Tuning an antibody against a MoaD/ThiS family protein

The starting design was an antibody Fv with no reliably modelled position on its target, a MoaD/ThiS family protein from a Bacillota bacterium. Every structure and binding outcome described here was computed rather than measured.

Target sequence: MARIVLHLTLRKHAEEKEIELSLQEPMPLLGFLASRQIPADQVGLVVRNGRWEDKNTCLIHNDDRIELFPFLQGG

Starting design: VH: EVQLQQSGAELVRPGALVKLSCKASGFAHRNYQHHWVKQRPEQGLEWIGWIIILLGFTIYDPRFRGKASITADTSSNTAYLQLSSLTSEDAAVYYCATDVSFNGLELDYWGQGTTLTVSA VL: DIQMTQSPSSLFASLGGKVTITCKASQDVGDLVAWFQHKPGKGPRLLIHYASTLRPGIPSRFSGSGSGRDYSFSISNLEPEDIATYYCLQVLKSPTFGGGTKLEIK

A model of the two together, with the target as the first chain:
């Protein structure tokens, strides 16, 4: 199972703490976001299995842990 | 005014462990990230990793996994860099920096650096 | 990993002159590039982010440009305080610095 975690303000897009996916083939992260009606322009940081990844080219594999963070504009 | 104060120079033996600190002041909120950067004279700057202070969440460059451990104490606004199994390759100046954008493009505040020497 | 190939590794220039430093990324980094100035005994100073946007308080004689894989940084009207080492940084993913350019004035 892939596990997708939405952090901070992105939490508004899901009831569950972790979204679970069973994948037969790798799925583009942008495709996942679109399927859940999560605006891709609200996602600022993508971490795949503990590694900082590019939002636009990231593929979700089965058994991945994906952590998504919004942009923050405060200081 | 945001200020980052790093701990003093360290002289350590090979195989030892060291913990460097970076105290932040002047932030109104805990909505920022600490980055750690290594500088060796011939190697330039290398990004080690960061901690998202609000969540205690850490991200490392793969080259520093198993070498570096980044933590924070939010009650004292202090971030830490722990380096284990020290070798001569770890002798460097270590910088902390802060970023409020979650993308590494607003690294406006840096500490003064901490020199780590590893003696044989 | 994204490699940032910075050139030249060192430069000599005259006061009042202009220098240009380049960084070539191993892949398209979508303008997610920053430029830093580093002087001995101090932390790095962020000059430019998003390839071309000057940070507040940075003199306009500093400039950046580029897109895709190819990025340039220039200093015009060189002053003595510009003696430093300059680095590019990409942050499309796990951050990597260029090798640095040591600027000296003769």
């Amino acid at each position: 199972m892939a596990r997708i975690v939405l952090h901070l303000t992105l939490r508004k897009h899901a009831e569950e703490k972790e979204i679970e996916l069973s994948l037969q083939e790798p799925m583009p992260l942008l495709g996942f976001l679109a399927s859940r009606q999560i605006p891709a322009d609200q996602v600022g940081l993508v971490v795949r299995n503990g590694r900082w990844e590019d939002k636009n080219t990231c593929l979700i594999h089965n058994d991945d842990r994906i952590e998504l963070f919004p942009f923050l504009q405060g200081g | 005014e945001v200020q980052l104060q790093q701990s003093g120079a360290e002289l350590v033996r090979p195989g030892a462990l060291v913990k460097l600190s970076c105290k932040a002041s002047g932030f109104a909120h805990r909505n920022y990230q600490h980055h750690w950067v290594k500088q060796r004279p011939e190697q330039g700057l290398e990004w080690i990793g960061w901690i998202i202070i609000l969540l205690g969440f850490t991200i490392y460059d793969p080259r520093f996994r198993g070498k570096a451990s980044i933590t924070a104490d939010t009650s004292s606004n202090t971030a830490y860099l722990q380096l284990s199994s020290l070798t001569s390759e770890d002798a460097a100046v270590y910088y902390c920096a802060t970023d409020v954008s979650f993308n590494g493009l607003e690294l406006d505040y840096w500490g003064q650096g901490t020199t780590l020497t590893v003696s044989a | 990993d994204i490699q940032m190939t910075q050139s030249p590794s060192s430069l000599f220039a005259s006061l009042g002159g202009k220098v240009t430093i380049t960084c070539k990324a191993s892949q398209d980094v979508g303008d997610l590039v920053a430029w830093f100035q580093h002087k001995p005994g101090k932390g790095p100073r962020l000059l430019i982010h998003y390839a071309s946007t000057l940070r507040p308080g940075i003199p306009s004689r500093f400039s950046g440009s580029g897109s895709g894989r190819d990025y340039s940084f220039s200093i015009s009207n060189l002053e003595p305080e510009d003696i430093a080492t300059y680095y590019c940084l990409q942050v499309l993913k796990s951050p990597t610095f260029g090798g640095g350019t040591k600027l000296e004035i003769k």

Residues are numbered sequentially along each chain, and antibody residues are marked heavy-chain or light-chain. Each trial was built on and compared with the current lead, the best design up to that point.

Trial 1, heavy-chain N31Y + I52M + L105M, was predicted to weaken binding and was dropped. It altered all three heavy-chain binding loops (CDRs), but neither this variant nor the start settled into a clear pose, so contacts could not explain the result.

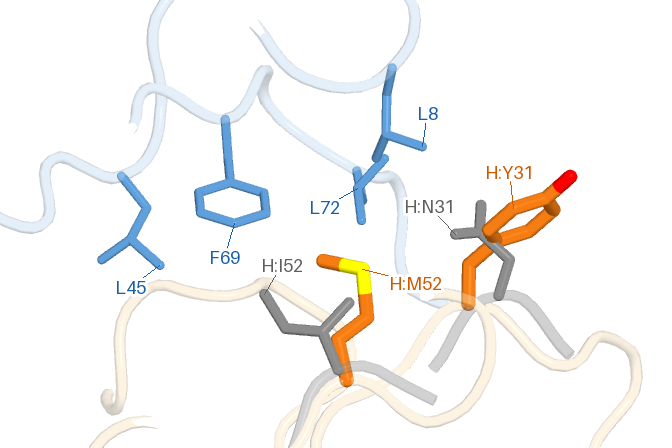
Heavy-chain I52M and N31Y with target L8, L45, F69 and L72, showing old side chains in gray, new ones in orange and target residues in blue. Here and below, any dashes link polar atoms that lie close in one sampled model; some don't hold up in repeat predictions, and the text doesn't count them.

Trial 2, heavy-chain F57I + N103K, was predicted to strengthen binding and became the current lead. A defined pose emerged, with the CDR-H2 isoleucine against target F69 and the CDR-H3 lysine against target G44 and F71. Both side chains offer aliphatic carbon that can cover an aromatic ring, though neither mutation could be credited alone.

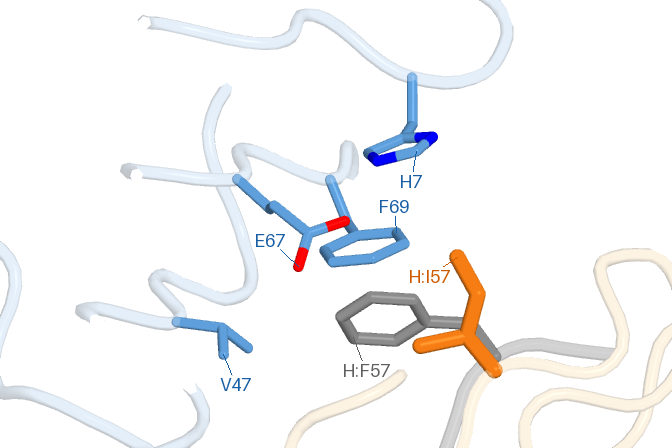
Heavy-chain F57I with target H7, V47, E67 and F69.

In trial 3, light-chain S94D in CDR-L3 strengthened predicted binding and was kept. Serine had only grazed target W52. Aspartate hydrogen-bonded to that residue's backbone and formed a salt bridge with target R51, a likely source of the gain. Elsewhere, heavy-chain F102 gained packing against target P70, while light-chain K93 lost its packing against target D54.

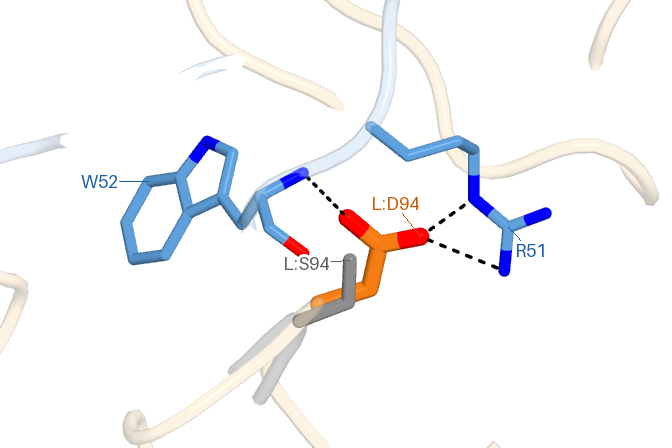
Light-chain S94D with target R51 and W52.

Trial 4 made heavy-chain F102Q in CDR-H3, which was predicted to weaken binding greatly and was discarded. Phenylalanine had nestled among target L8, L45, F69, P70 and L72, and with glutamine the pose became uncertain. A polar amide was probably a poor substitute for a ring in this hydrophobic patch.

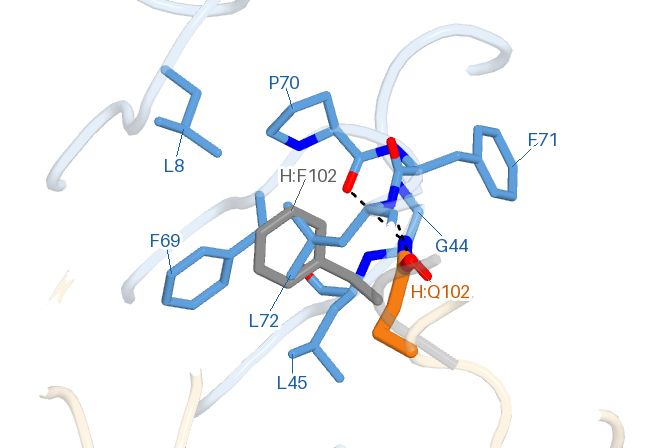
Heavy-chain F102Q with target residues including L8, L45, F69, P70 and L72.

Light-chain L92G, in trial 5, weakened predicted binding and was not kept. The CDR-L3 leucine had rested against target D54, whereas glycine only brushed target E53 and D54. Losing the side chain, and perhaps loosening the loop, apparently outweighed new packing between light-chain V91 and target W52.

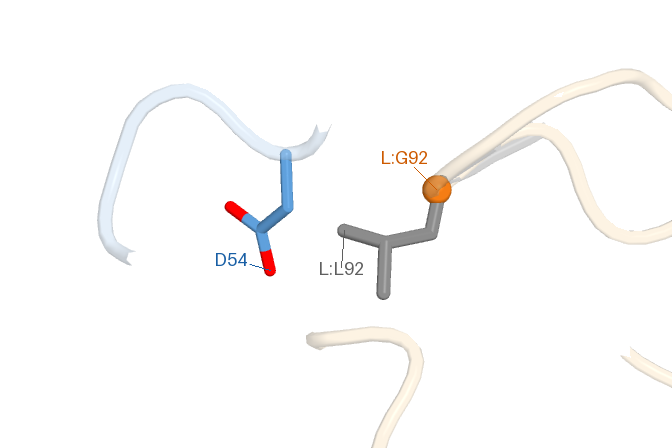
Light-chain L92G with target D54.

Trial 6, light-chain L92K, was also predicted to weaken binding, so leucine stayed. Lysine lay against target D54 as leucine had, but formed no salt bridge. The contacts left the loss unexplained, though they illustrated that neighbouring opposite charges do not necessarily pair.

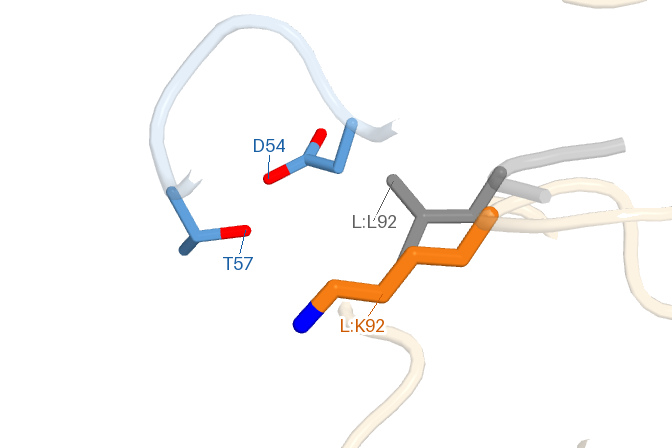
Light-chain L92K with target D54 and T57.

Trial 7 combined heavy-chain F102Y + light-chain K93R, which weakened predicted binding, and both were dropped. Tyrosine retained most of phenylalanine's partners but lost target P70. In CDR-L3, arginine replaced lysine's glancing contacts with a salt bridge to target E53, and light-chain V91 gained packing against target W52. A hydroxyl in the hydrophobic patch may have cost more than these additions returned, but the mutations were not tested separately.

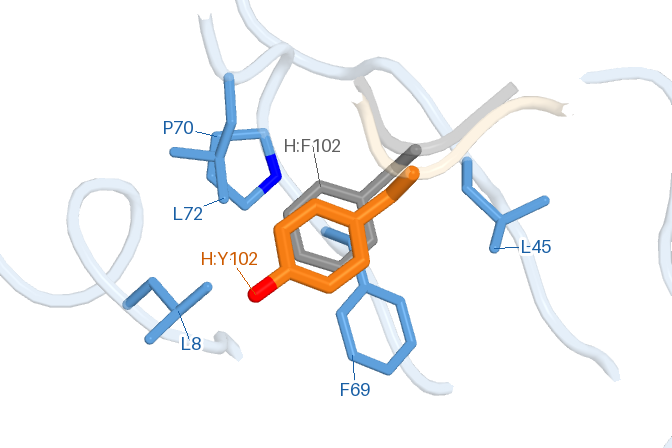
Heavy-chain F102Y with target L8, L45, F69, P70 and L72.

With light-chain V91D in trial 8, predicted binding weakened sharply, and the current lead stood. The CDR-L3 valine had only skimmed target W52, yet the variant had no dependable pose. One possible reason was the cost of stripping water from a charge beside a large aromatic ring.

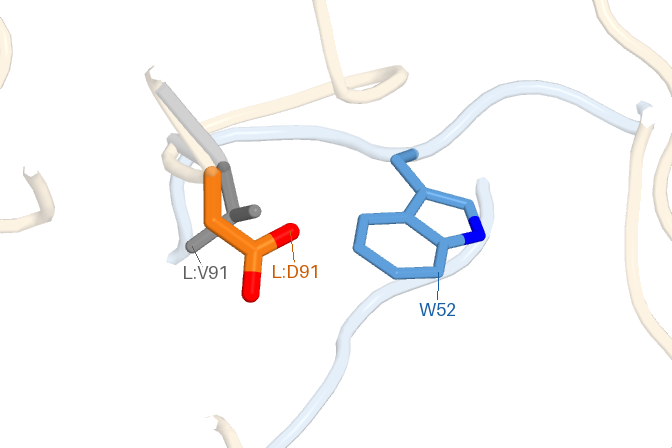
Light-chain V91D, laid onto the earlier design's pose, with target W52.

Trial 9, light-chain D94I, was predicted to weaken binding severely and was rejected. Isoleucine's side chain could supply neither the salt bridge to target R51 nor the hydrogen bond to the backbone of target W52, and no clear pose remained. Together with trial 3, this suggested a preference for an acidic residue.

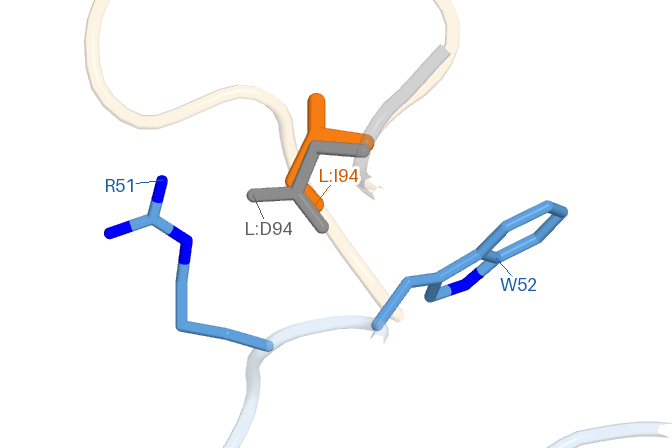
Light-chain D94I, laid onto the earlier design's pose, with target R51 and W52.

In trial 10, heavy-chain E106L left predicted binding about the same and was not adopted. Neither side chain at this CDR-H3 position touched the target consistently, which probably explained why so large a chemical change mattered so little.

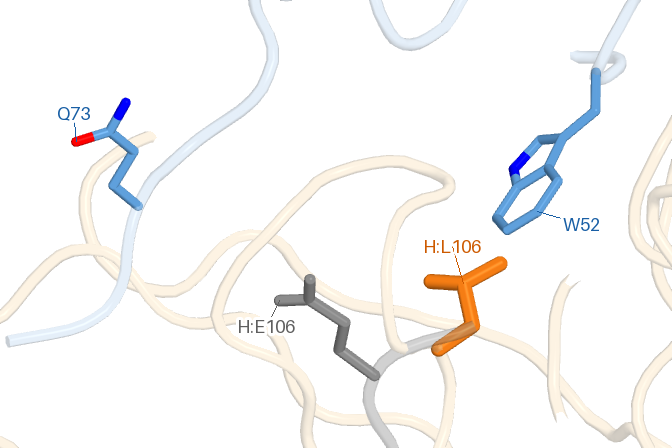
Heavy-chain E106L with target W52 and Q73.

Heavy-chain W50L, in trial 11, was predicted to strengthen binding and joined the current lead. The CDR-H2 tryptophan had contacted target L45 and W52. Leucine kept only the latter, but a hydrogen bond appeared between the backbone of light-chain V91 and target W52. The smaller side chain may have let the target's ring settle better between the two chains.

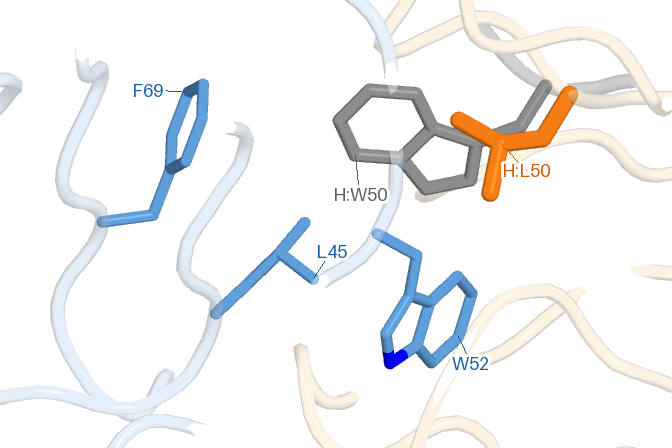
Heavy-chain W50L with target L45, W52 and F69.

Trial 12, heavy-chain R30T + Q33R + I52R, greatly weakened predicted binding and was discarded. The two CDR-H1 positions had made no lasting target contact, while heavy-chain I52 in CDR-H2 had leaned on target F69. The variant could not be placed reliably. A charge beside that nonpolar ring was a plausible cause, although any of the mutations could have contributed.

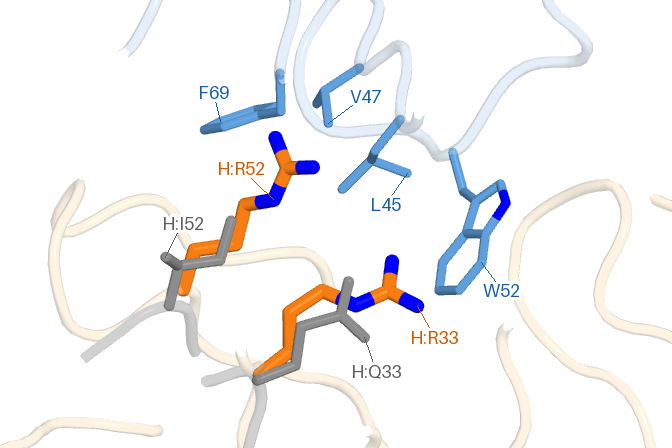
Heavy-chain I52R and Q33R, laid onto the earlier design's pose, with target L45, V47, W52 and F69.

Trial 13 paired heavy-chain R30G + light-chain D94E, leaving predicted binding essentially unchanged, and neither was kept. Glutamate preserved the salt bridge to target R51 and the hydrogen bond to target W52, suggesting that either acid could serve. Heavy-chain position 30 still made no steady contact. Packing shifted elsewhere: heavy-chain I59 gained target W52, while heavy-chain H35, I57 and P62 lost target W52, H7 and R51, respectively.

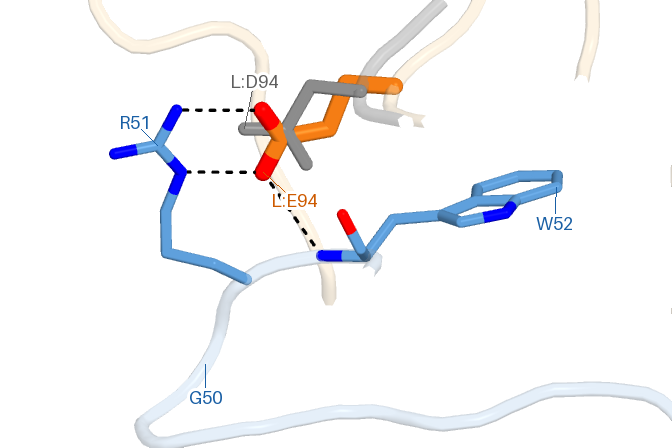
Light-chain D94E with target G50, R51 and W52.

In trial 14, heavy-chain L55H + I59Y + V100M was predicted to weaken binding greatly and was set aside. In CDR-H2, the leucine had covered target H7 and F69, and the isoleucine target V47. The CDR-H3 valine had only grazed target L72 and G74. The pose became unresolved, perhaps through added bulk or polarity, but no single mutation could be blamed.

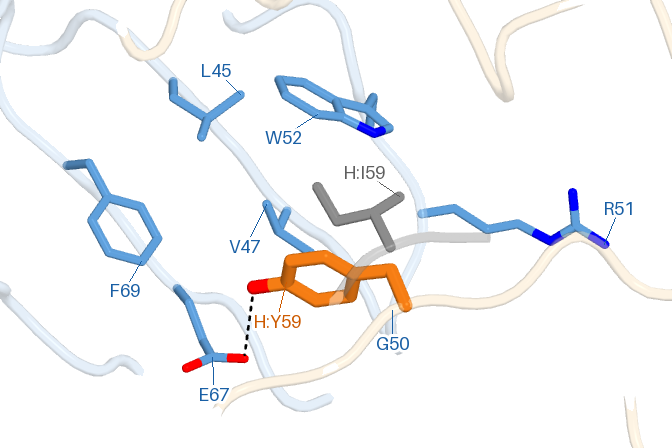
Heavy-chain I59Y with target residues including V47, R51, W52 and F69.

Trial 15 introduced heavy-chain S101G in CDR-H3, which weakened predicted binding and was dropped. Serine had lightly touched target L72, and glycine made similarly faint contact with target L72, Q73 and G74. Heavy-chain I57 also lost its packing against target H7. These small shifts explained little, though glycine may have made the loop too flexible next to heavy-chain F102.

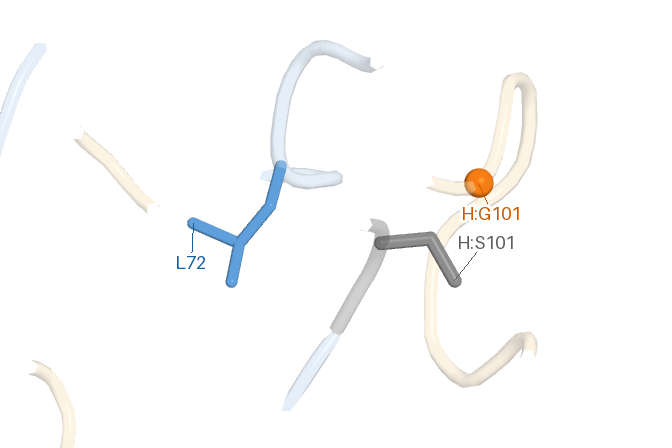
Heavy-chain S101G with target L72.

Heavy-chain G104S, in trial 16, was predicted to weaken binding, so glycine remained. Its marginal contact with target W52 disappeared, and serine found no steady partner on the target. The contacts gave no clear reason, but CDR-H3 may have needed a backbone shape that glycine adopts more easily.

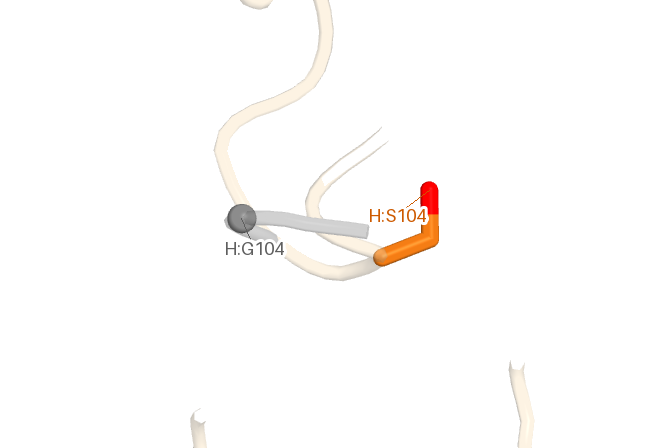
Heavy-chain G104S, with the old binder laid onto the new pose and no target residue near enough to draw.

Trial 17, heavy-chain A28T + heavy-chain L105M + light-chain L92V, was predicted to strengthen binding and became the current lead. Valine kept leucine's packing against target D54 and added a hydrogen bond between their backbones. Neither heavy-chain position, in CDR-H1 and CDR-H3, made steady target contact before or after, so valine was a plausible but unproven contributor. The gain came even though heavy-chain I57 lost target H7 and heavy-chain K103 now lay near the like charge of target K55.

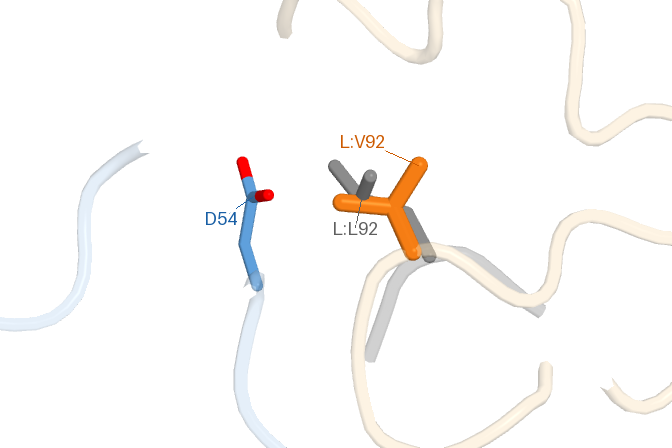
Light-chain L92V with target D54.

The design from trial 17 was the best overall, with a confidently modelled interface and far stronger predicted binding than the start. It carried heavy-chain A28T + W50L + F57I + N103K + L105M and light-chain L92V + S94D.

Final design: VH: EVQLQQSGAELVRPGALVKLSCKASGFTHRNYQHHWVKQRPEQGLEWIGLIIILLGITIYDPRFRGKASITADTSSNTAYLQLSSLTSEDAAVYYCATDVSFKGMELDYWGQGTTLTVSA VL: DIQMTQSPSSLFASLGGKVTITCKASQDVGDLVAWFQHKPGKGPRLLIHYASTLRPGIPSRFSGSGSGRDYSFSISNLEPEDIATYYCLQVVKDPTFGGGTKLEIK

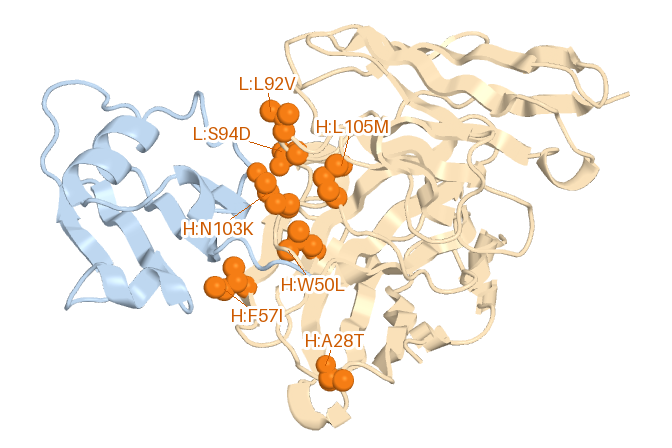
The whole final complex, with the target in pale blue, the binder in pale orange and side chains that differ from the start as orange spheres.

Against this target, the predictions favored a binder that covered two areas. The first was the hydrophobic patch around target L8, L45, F69 and L72. It was best served by phenylalanine at heavy-chain 102, supported by aliphatic side chains at heavy-chain 52, 55 and 57. The backbones of heavy-chain S101 and F102 hydrogen-bonded to target L72 and L45, respectively, and heavy-chain K103 covered target G44 and F71.

The second was the target loop from R51 to D54. Here the predictions favored an acid at light-chain 94 to pair with target R51, leucine over tryptophan at heavy-chain 50 beside target W52, and valine at light-chain 91 against the same ring. At light-chain 92, they preferred a branched nonpolar side chain, even though it faced the acidic target D54.

The changes to avoid, by these predictions, were a polar replacement for heavy-chain F102, an acid at light-chain 91, glycine or lysine at light-chain 92, and a hydrophobic residue at light-chain 94. Added charge or bulk in CDR-H2 also looked unfavorable, though it was tested only in combinations. Heavy-chain S101 and G104 were better retained than swapped for glycine and serine, a reminder that faint contact with the target does not make a loop position free to change.